# Editing a minibinder against a bacterial alkylated DNA repair protein

The target is an alkylated DNA repair protein from bacteria.

Target sequence: MIEPEVTICPDYFSPQAATELYIKLRDRIEWDERISARKTACFGLPYNYSGLTYDVTPMHPILTPICDRLQQTLGFEPNSCLINYYQDGRDKMGFHSDEIDNLEDGTQIIIISLGTERKLSFRSKADYSQRLQYLLPHGSLMYMSQKTQEFWSHAIKRANVMDGRISLTFRRIVPE

Starting minibinder: MSKYSKIFKEMIEILESNPSKEELRELRKKIKKIEKELKNSSLKFDKRVQEYIKWMIEKKLEQ

Here is the predicted structure of the unmutated complex.
């Protein structure tokens, strides 16, 4: 795979809608702070990350309209959302690939980005010198194939910014 | 948090509490002053919040 299989819609939300979402999420979410690198929350069926286990939690009312819109955009309804809150440029996510074994076949991994723009860095698993970066603007939608996780790792590196970023990672998880 | 974070939070709380038209006009005066301060600044997030608050004020004044 020469590059990650991704699509970016930079204006999926209007500036006003994106700013409203950011403020609501930042102020109303009960954040999990067990990871020093960033704040997290999980809704719906859990996606377990970095040894953390999340319980099944109802989809948050702020997220439900977003899931409905994503179904219209992508043809499947997400049932899981992992929220990451990077309060400033010191908050990060190390290189990793998402686990895909629990994902419904034919669905994609969806990232909505809010707040300050951070780069999503990709690194080839076969050759660490092969790297790409994507800027994820405020209110943007990115979706990527499950096959991308087999060939690429991704990260949010430290950056010299003082403003926060919230990401919403949506998935369709097959219940066990 | 930016130096505007506290005043923006206060403005949003007022906007969510069913403000009078007099309160909206006072918020409009304040947000126009902040808009001028942010016009040529590098404070991208604060500009976004200021634009959102201005939009909310004008929307509520039209009701």
């Amino acid at each position: 795979m020469i590059e990650p299989e991704v699509t970016i819609c930079p204006d999926y939300f209007s500036p006003q809608a994106a700013t409203e979402l950011y403020i609501k999420l930042r102020d109303r979410i009960e954040w999990d702070e067990r990871i020093s690198a960033r704040k997290t929350a999980c809704f719906g069926l859990p996606y377990n990350y970095s040894g953390l286990t999340y319980d099944v939690t109802p989809m948050h009312p702020i997220l439900t309209p977003i899931c409905d819109r994503l179904q219209q955009t992508l043809g499947f309804e997400p049932n899981s959302c992992l929220i990451n809150y990077y309060q400033d440029g010191r908050d990060k996510m190390g290189f990793h690939s998402d686990e895909i074994d629990n994902l419904e076949d034919g669905t994609q991994i969806i990232i909505i980005s809010l707040g300050t723009e951070r780069k999503l860095s990709f690194r080839s698993k076969a050759d660490y010198s092969q790297r790409l970066q994507y800027l994820l603007p405020h209110g943007s939608l990115m979706y990527m194939s499950q096959k991308t996780q087999e060939f690429w790792s991704h990260a949010i590196k430290r950056a010299n910014v003082m403003d926060g970023r919230i990401s919403l990672t949506f998935r369709r998880i097959v219940p066990e | 948090m930016s130096k505007y974070s506290k005043i923006f939070k206060e403005m949003i709380e007022i906007l969510e509490s069913n403000p009078s038209k007099e309160e909206l006009r006072e918020l409009r005066k304040k947000i126009k002053k902040i808009e001028k301060e942010l016009k040529n600044s590098s404070l991208k997030f604060d500009k976004r919040v200021q634009e959102y608050i201005k939009w909310m004020i004008e929307k509520k004044l039209e009701q």

All structures and binding outcomes here are computer predictions, not measurements.

## Step 1: F45L and R48Y

Phe45 and Arg48, in the binder's third helix, became leucine and tyrosine. Neither had assignable contacts, since the starting design could not be placed reliably. Following these edits, the complex showed greatly improved predicted binding, and this became the running best.

Leu45 nestled against target Tyr22 and Asp163, with a backbone hydrogen bond to the latter. Tyr48 lay against target Gly115 and His138 and hydrogen-bonded to Glu117. Either edit, or both, could explain the gain.

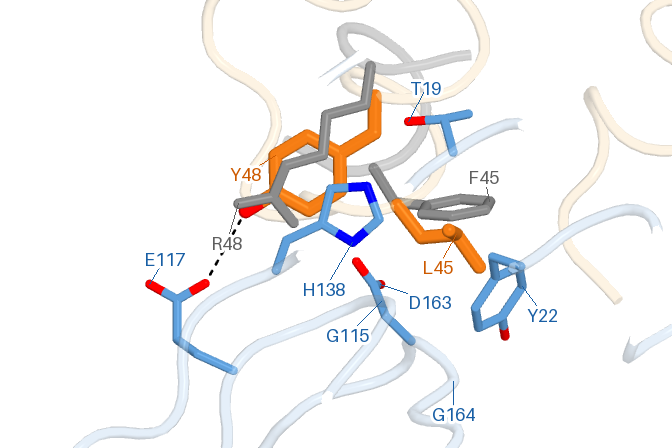
F45L and R48Y near target Tyr22, Glu117, His138 and Asp163, with old side chains gray, new ones orange and target residues blue. In every panel, a dashed line is a polar contact in that particular model; the text follows the consensus of the predictions, so the two can differ.

## Step 2: L45R

Arginine replaced the binder's Leu45, which had touched target Tyr22 and Asp163. With L45R introduced, predicted affinity fell sharply.

Arg45 kept the backbone bond but lost the packing. Binder Lys44 lost its salt bridge to target Glu117, and binder Asp46 gained a backbone bond to target Asp163 that left two negative charges close together. A long, charged side chain probably suited leucine's niche poorly.

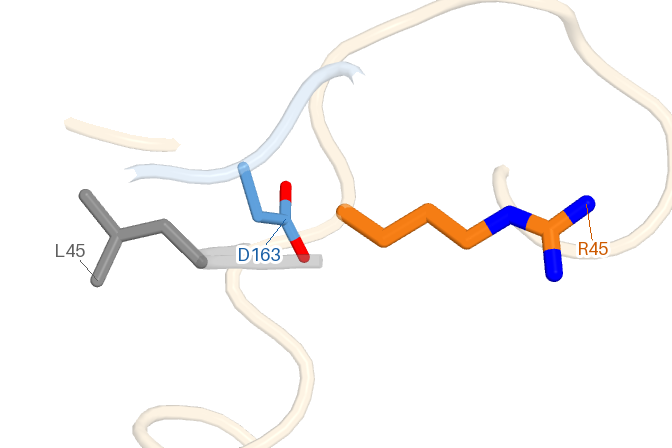
L45R beside target Asp163, with the old binder laid onto the new pose.

## Step 3: L45F and Y48N

Binder Leu45, against target Tyr22 and Asp163, reverted to phenylalanine, while Tyr48, against target Gly115 and His138, became asparagine. The prediction for this pair: probably a far worse binder.

No reliable placement emerged, so contacts could not explain the loss or divide the blame.

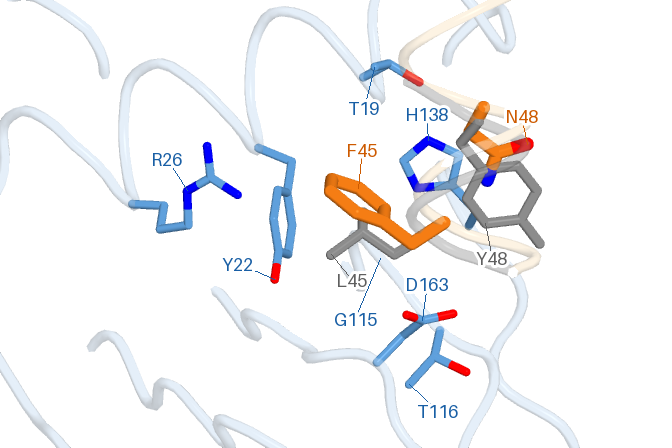
L45F and Y48N with target Tyr22, Gly115, His138 and Asp163.

## Step 4: K44E

This edit reversed the charge of Lys44, the binder's third-helix salt-bridge partner for target Glu117. Following K44E, modelled binding was impaired.

Glu44 hydrogen-bonded to target Thr116 and the backbone of Glu117, and kept its own backbone bond to Asp163. However, the salt bridge vanished and binder Tyr48 left target Gly115. Putting one acid beside another likely outweighed the new bonds.

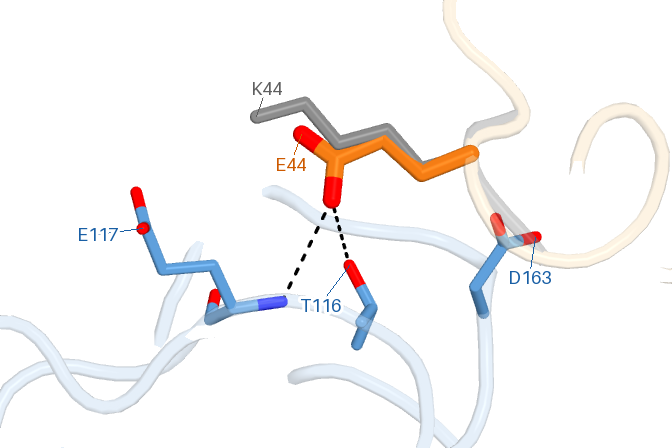
K44E with target Thr116, Glu117 and Asp163.

## Step 5: K44Q and V49I

Binder Lys44, paired with target Glu117, became glutamine, and Val49, resting on target Ile23, became isoleucine. With both introduced, computed affinity rose, giving a new running best.

Gln44 leaned on target Thr116 and made the same hydrogen bonds as Glu44 had, without the negative charge. Ile49 still met target Ile23, offering a little more hydrophobic surface. Both changes were plausible contributors, but neither was tested alone.

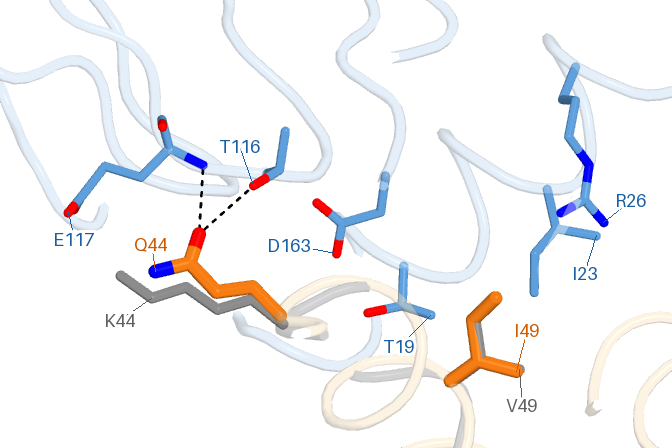
K44Q and V49I with target Ile23, Thr116, Glu117 and Asp163.

## Step 6: L43S

Leu43, in the binder loop before the third helix, had touched target Met162 and Asp163 and now became serine. The forecast for L43S: probably a better binder. The edit was carried forward.

Ser43 traded that packing for a hydrogen bond to target Asp163. A small hydroxyl group likely made a better neighbor for the carboxylate than a greasy side chain did.

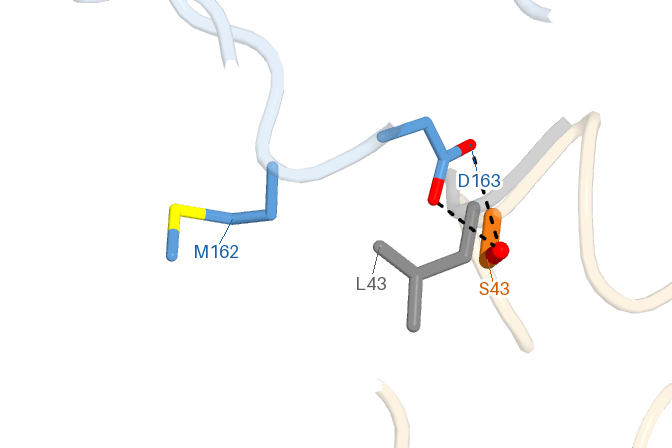
L43S beside target Met162 and Asp163.

## Step 7: Y48L

Leucine replaced binder Tyr48, which had covered target Gly115 and His138. Following Y48L, the complex showed weaker predicted binding.

Leu48 reached only His138, and binder Gln44 lost its hydrogen bond to target Thr116. Glycine leaves its backbone exposed, and a flat ring probably covered that surface better than a shorter, branched chain.

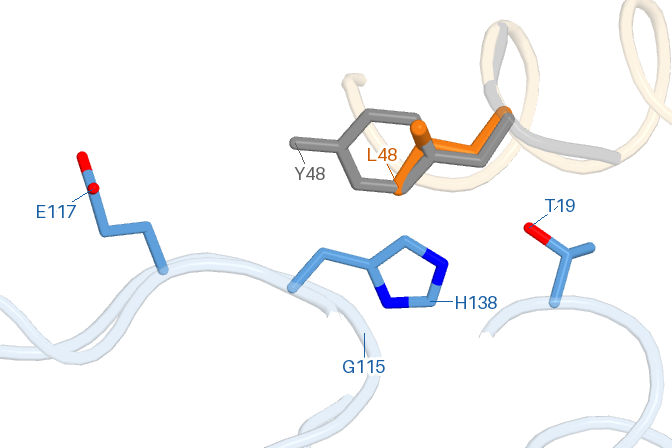
Y48L with target Gly115 and His138.

## Step 8: S43Y and L45K

Binder Ser43, bonded to target Asp163, became tyrosine, and Leu45, against target Tyr22 and Asp163, became lysine. With these in place, expected affinity dropped steeply.

Tyr43 found no lasting partner, while Lys45 lay against target Met162 and Asp163, away from Tyr22. Backbone bonding to Asp163 shifted to binder Asp46 and Lys47, again bringing the aspartates together. The resemblance to L45R suggested that charge at 45 contributed, though Tyr43 may have too.

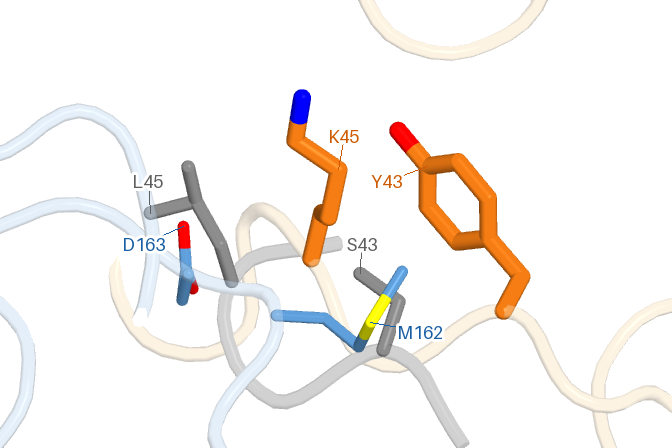
S43Y and L45K near target Met162 and Asp163, with the old binder laid onto the new pose.

## Step 9: Y48N and W55Y

Along the binder's third helix, Tyr48, on target Gly115 and His138, became asparagine, and Trp55, on target Gln16, became tyrosine. The computed verdict: probably a much poorer binder.

Tyr55 still met Gln16, but Asn48 only grazed target Thr19 and His138. Binder Gln44 and Leu45 lost their backbone bonds to target Asp163, and a new salt bridge from binder Glu16 to target Arg28 did not compensate. Losing the ring at 48 may have loosened its neighbors, though that edit was not isolated.

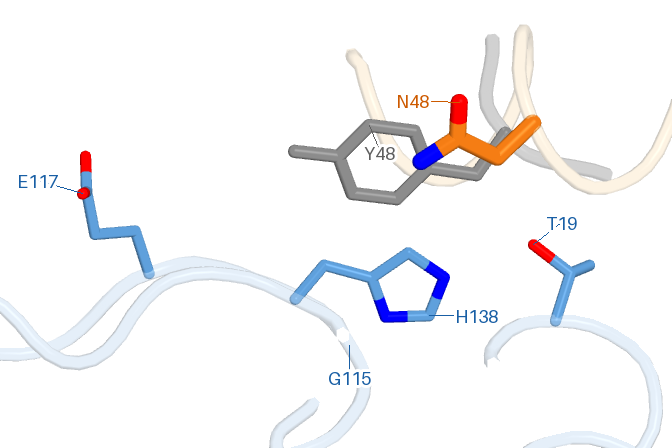
Y48N with target Thr19, Gly115 and His138.

## Step 10: K59Q

Lys59, late in the binder's third helix and without a persistent target contact, became glutamine. Following K59Q, predicted binding was essentially unchanged, and the running best kept lysine.

Gln59 found no steady partner either, as expected of a position outside the interface.

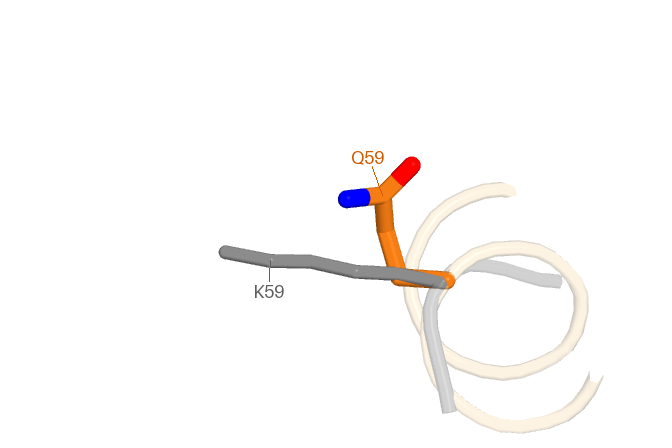
K59Q, with no target residue close enough to draw.

## Step 11: Q44T and Y48L

Binder Gln44, bonded to target Thr116, Glu117 and Asp163, became threonine, while Tyr48, on target Gly115 and His138, became leucine. With the pair introduced, modelled affinity fell.

Thr44 retained only the backbone bond to Asp163, and Leu48 touched only His138. Since Y48L alone had also been a setback, threonine's own cost was unclear.

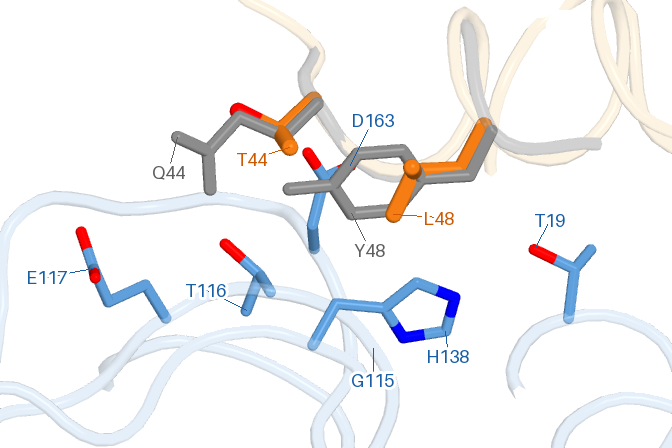
Q44T and Y48L with target Gly115, Thr116, His138 and Asp163.

## Step 12: W55L

The binder's Trp55, resting on target Gln16, became leucine. The prediction for W55L: probably a worse binder.

Leu55 still touched Gln16, while binder Gln44 lost its bond to target Thr116. Tryptophan's broad face may have covered the glutamine better and steadied the helix's position.

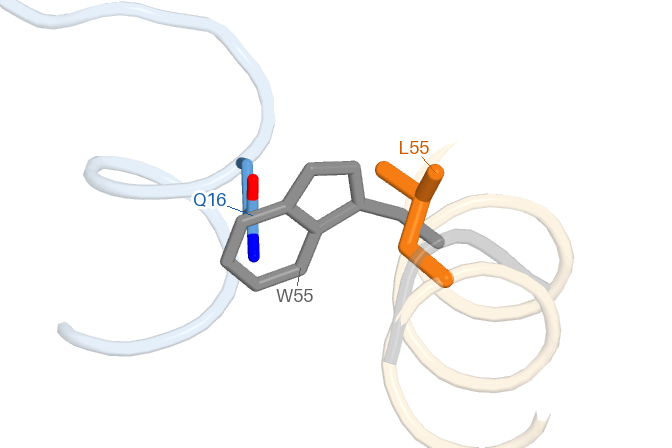
W55L beside target Gln16.

## Step 13: Q44S

Serine replaced binder Gln44, whose side chain had bonded to target Thr116 and the Glu117 backbone. Following Q44S, computed binding stayed about level, and glutamine remained in the running best.

Ser44 kept just the backbone bond to target Asp163. Glutamine's side-chain bonds apparently added little, perhaps because water can satisfy the same groups.

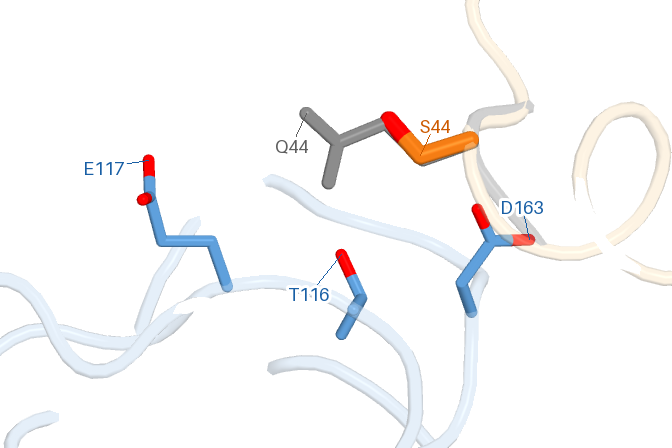
Q44S with target Thr116, Glu117 and Asp163.

## Step 14: L45R

Binder Leu45, still against target Tyr22 and Asp163, again became arginine, now alongside Ser43, Gln44 and Ile49. With L45R introduced, predicted affinity plunged.

The variant could not be docked with confidence, leaving no contacts to interpret. Arginine had now fared badly in two backgrounds, consistent with a need for nonpolar packing here.

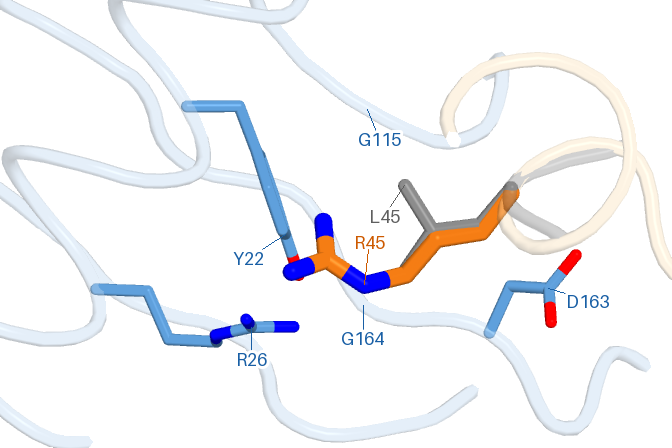
L45R near target Tyr22, Arg26 and Asp163, with the variant laid onto the earlier design's pose.

## Step 15: Y52Q and W55K

Tyr52, in the binder's third helix, had touched target Gln16, Thr19, Glu20 and Ile23 and hydrogen-bonded to Glu20. It became glutamine, while Trp55, on target Gln16, became lysine. The modelled verdict: probably a far weaker binder.

No dependable arrangement remained. Removing both rings plausibly stripped away much of the grip on the target's helix.

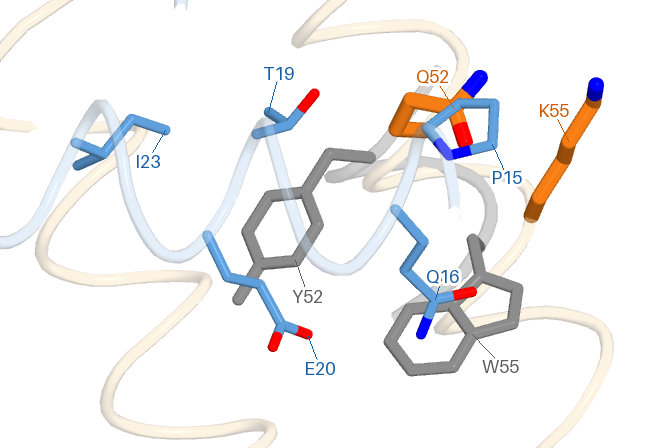
Y52Q and W55K with target Gln16, Thr19, Glu20 and Ile23.

## Step 16: Q44K and L45F

Binder Gln44, bonded to target Thr116, Glu117 and Asp163, returned to lysine, and Leu45, on target Tyr22 and Asp163, to phenylalanine. Following these reversions, predicted binding was severely impaired.

Lys44 regained its salt bridge to Glu117, and Phe45 touched target Tyr22, Gly115 and Asp163. Yet both lost their backbone bonds to Asp163, which now sat near binder Asp46. The bulkier ring may have displaced this segment, although the two edits were not separated.

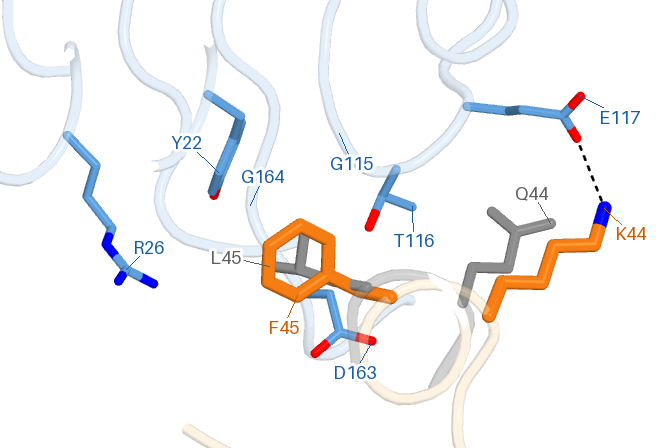
Q44K and L45F with target Tyr22, Gly115, Glu117 and Asp163.

## Step 17: E16S and Y52H

Glu16, in the binder's first helix and only brushing target Arg28, became serine. Binder Tyr52, spanning target Gln16, Thr19, Glu20 and Ile23, became histidine. With both introduced, expected affinity fell heavily.

Ser16 had no stable contact, and His52 touched only Thr19 and Glu20, without the hydrogen bond. The smaller ring seemed the likelier cause, but E16S could not be excluded.

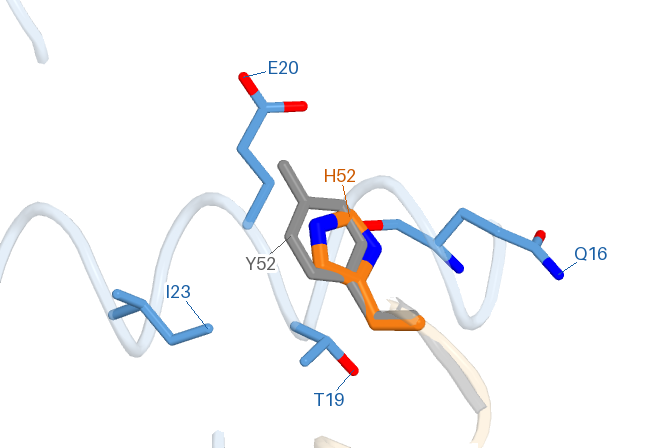
Y52H with target Gln16, Thr19, Glu20 and Ile23.

## The final design

The overall best came from step 6, carried L43S, K44Q, F45L, R48Y and V49I, and was predicted to bind far better than the start.

Final sequence: MSKYSKIFKEMIEILESNPSKEELRELRKKIKKIEKELKNSSSQLDKYIQEYIKWMIEKKLEQ

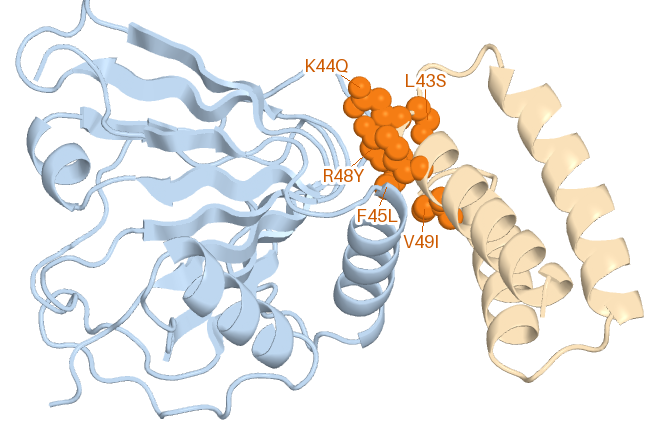
The final complex, with the target pale blue, the binder pale orange and side chains that differ from the start as orange spheres.

## What this target wants

The predictions favored an interface carried by the binder's third helix. At its beginning, they preferred leucine at 45 against target Tyr22, with serine at 43 and the backbones of 44 and 45 bonding to target Asp163. Neutral glutamine or serine served about equally at 44.

Farther along, they favored large aromatics: Tyr48 over target Gly115 and His138, Tyr52 across the target helix and bonded to Glu20, and Trp55 on target Gln16. Binder Ile12 and Ile49 supplied nonpolar contact with target Ile23.

The predictions argued against an acid at 44, smaller replacements for those three aromatics, and poses that push binder Asp46 toward target Asp163. Every design with arginine, lysine or phenylalanine at 45 was predicted to fare poorly.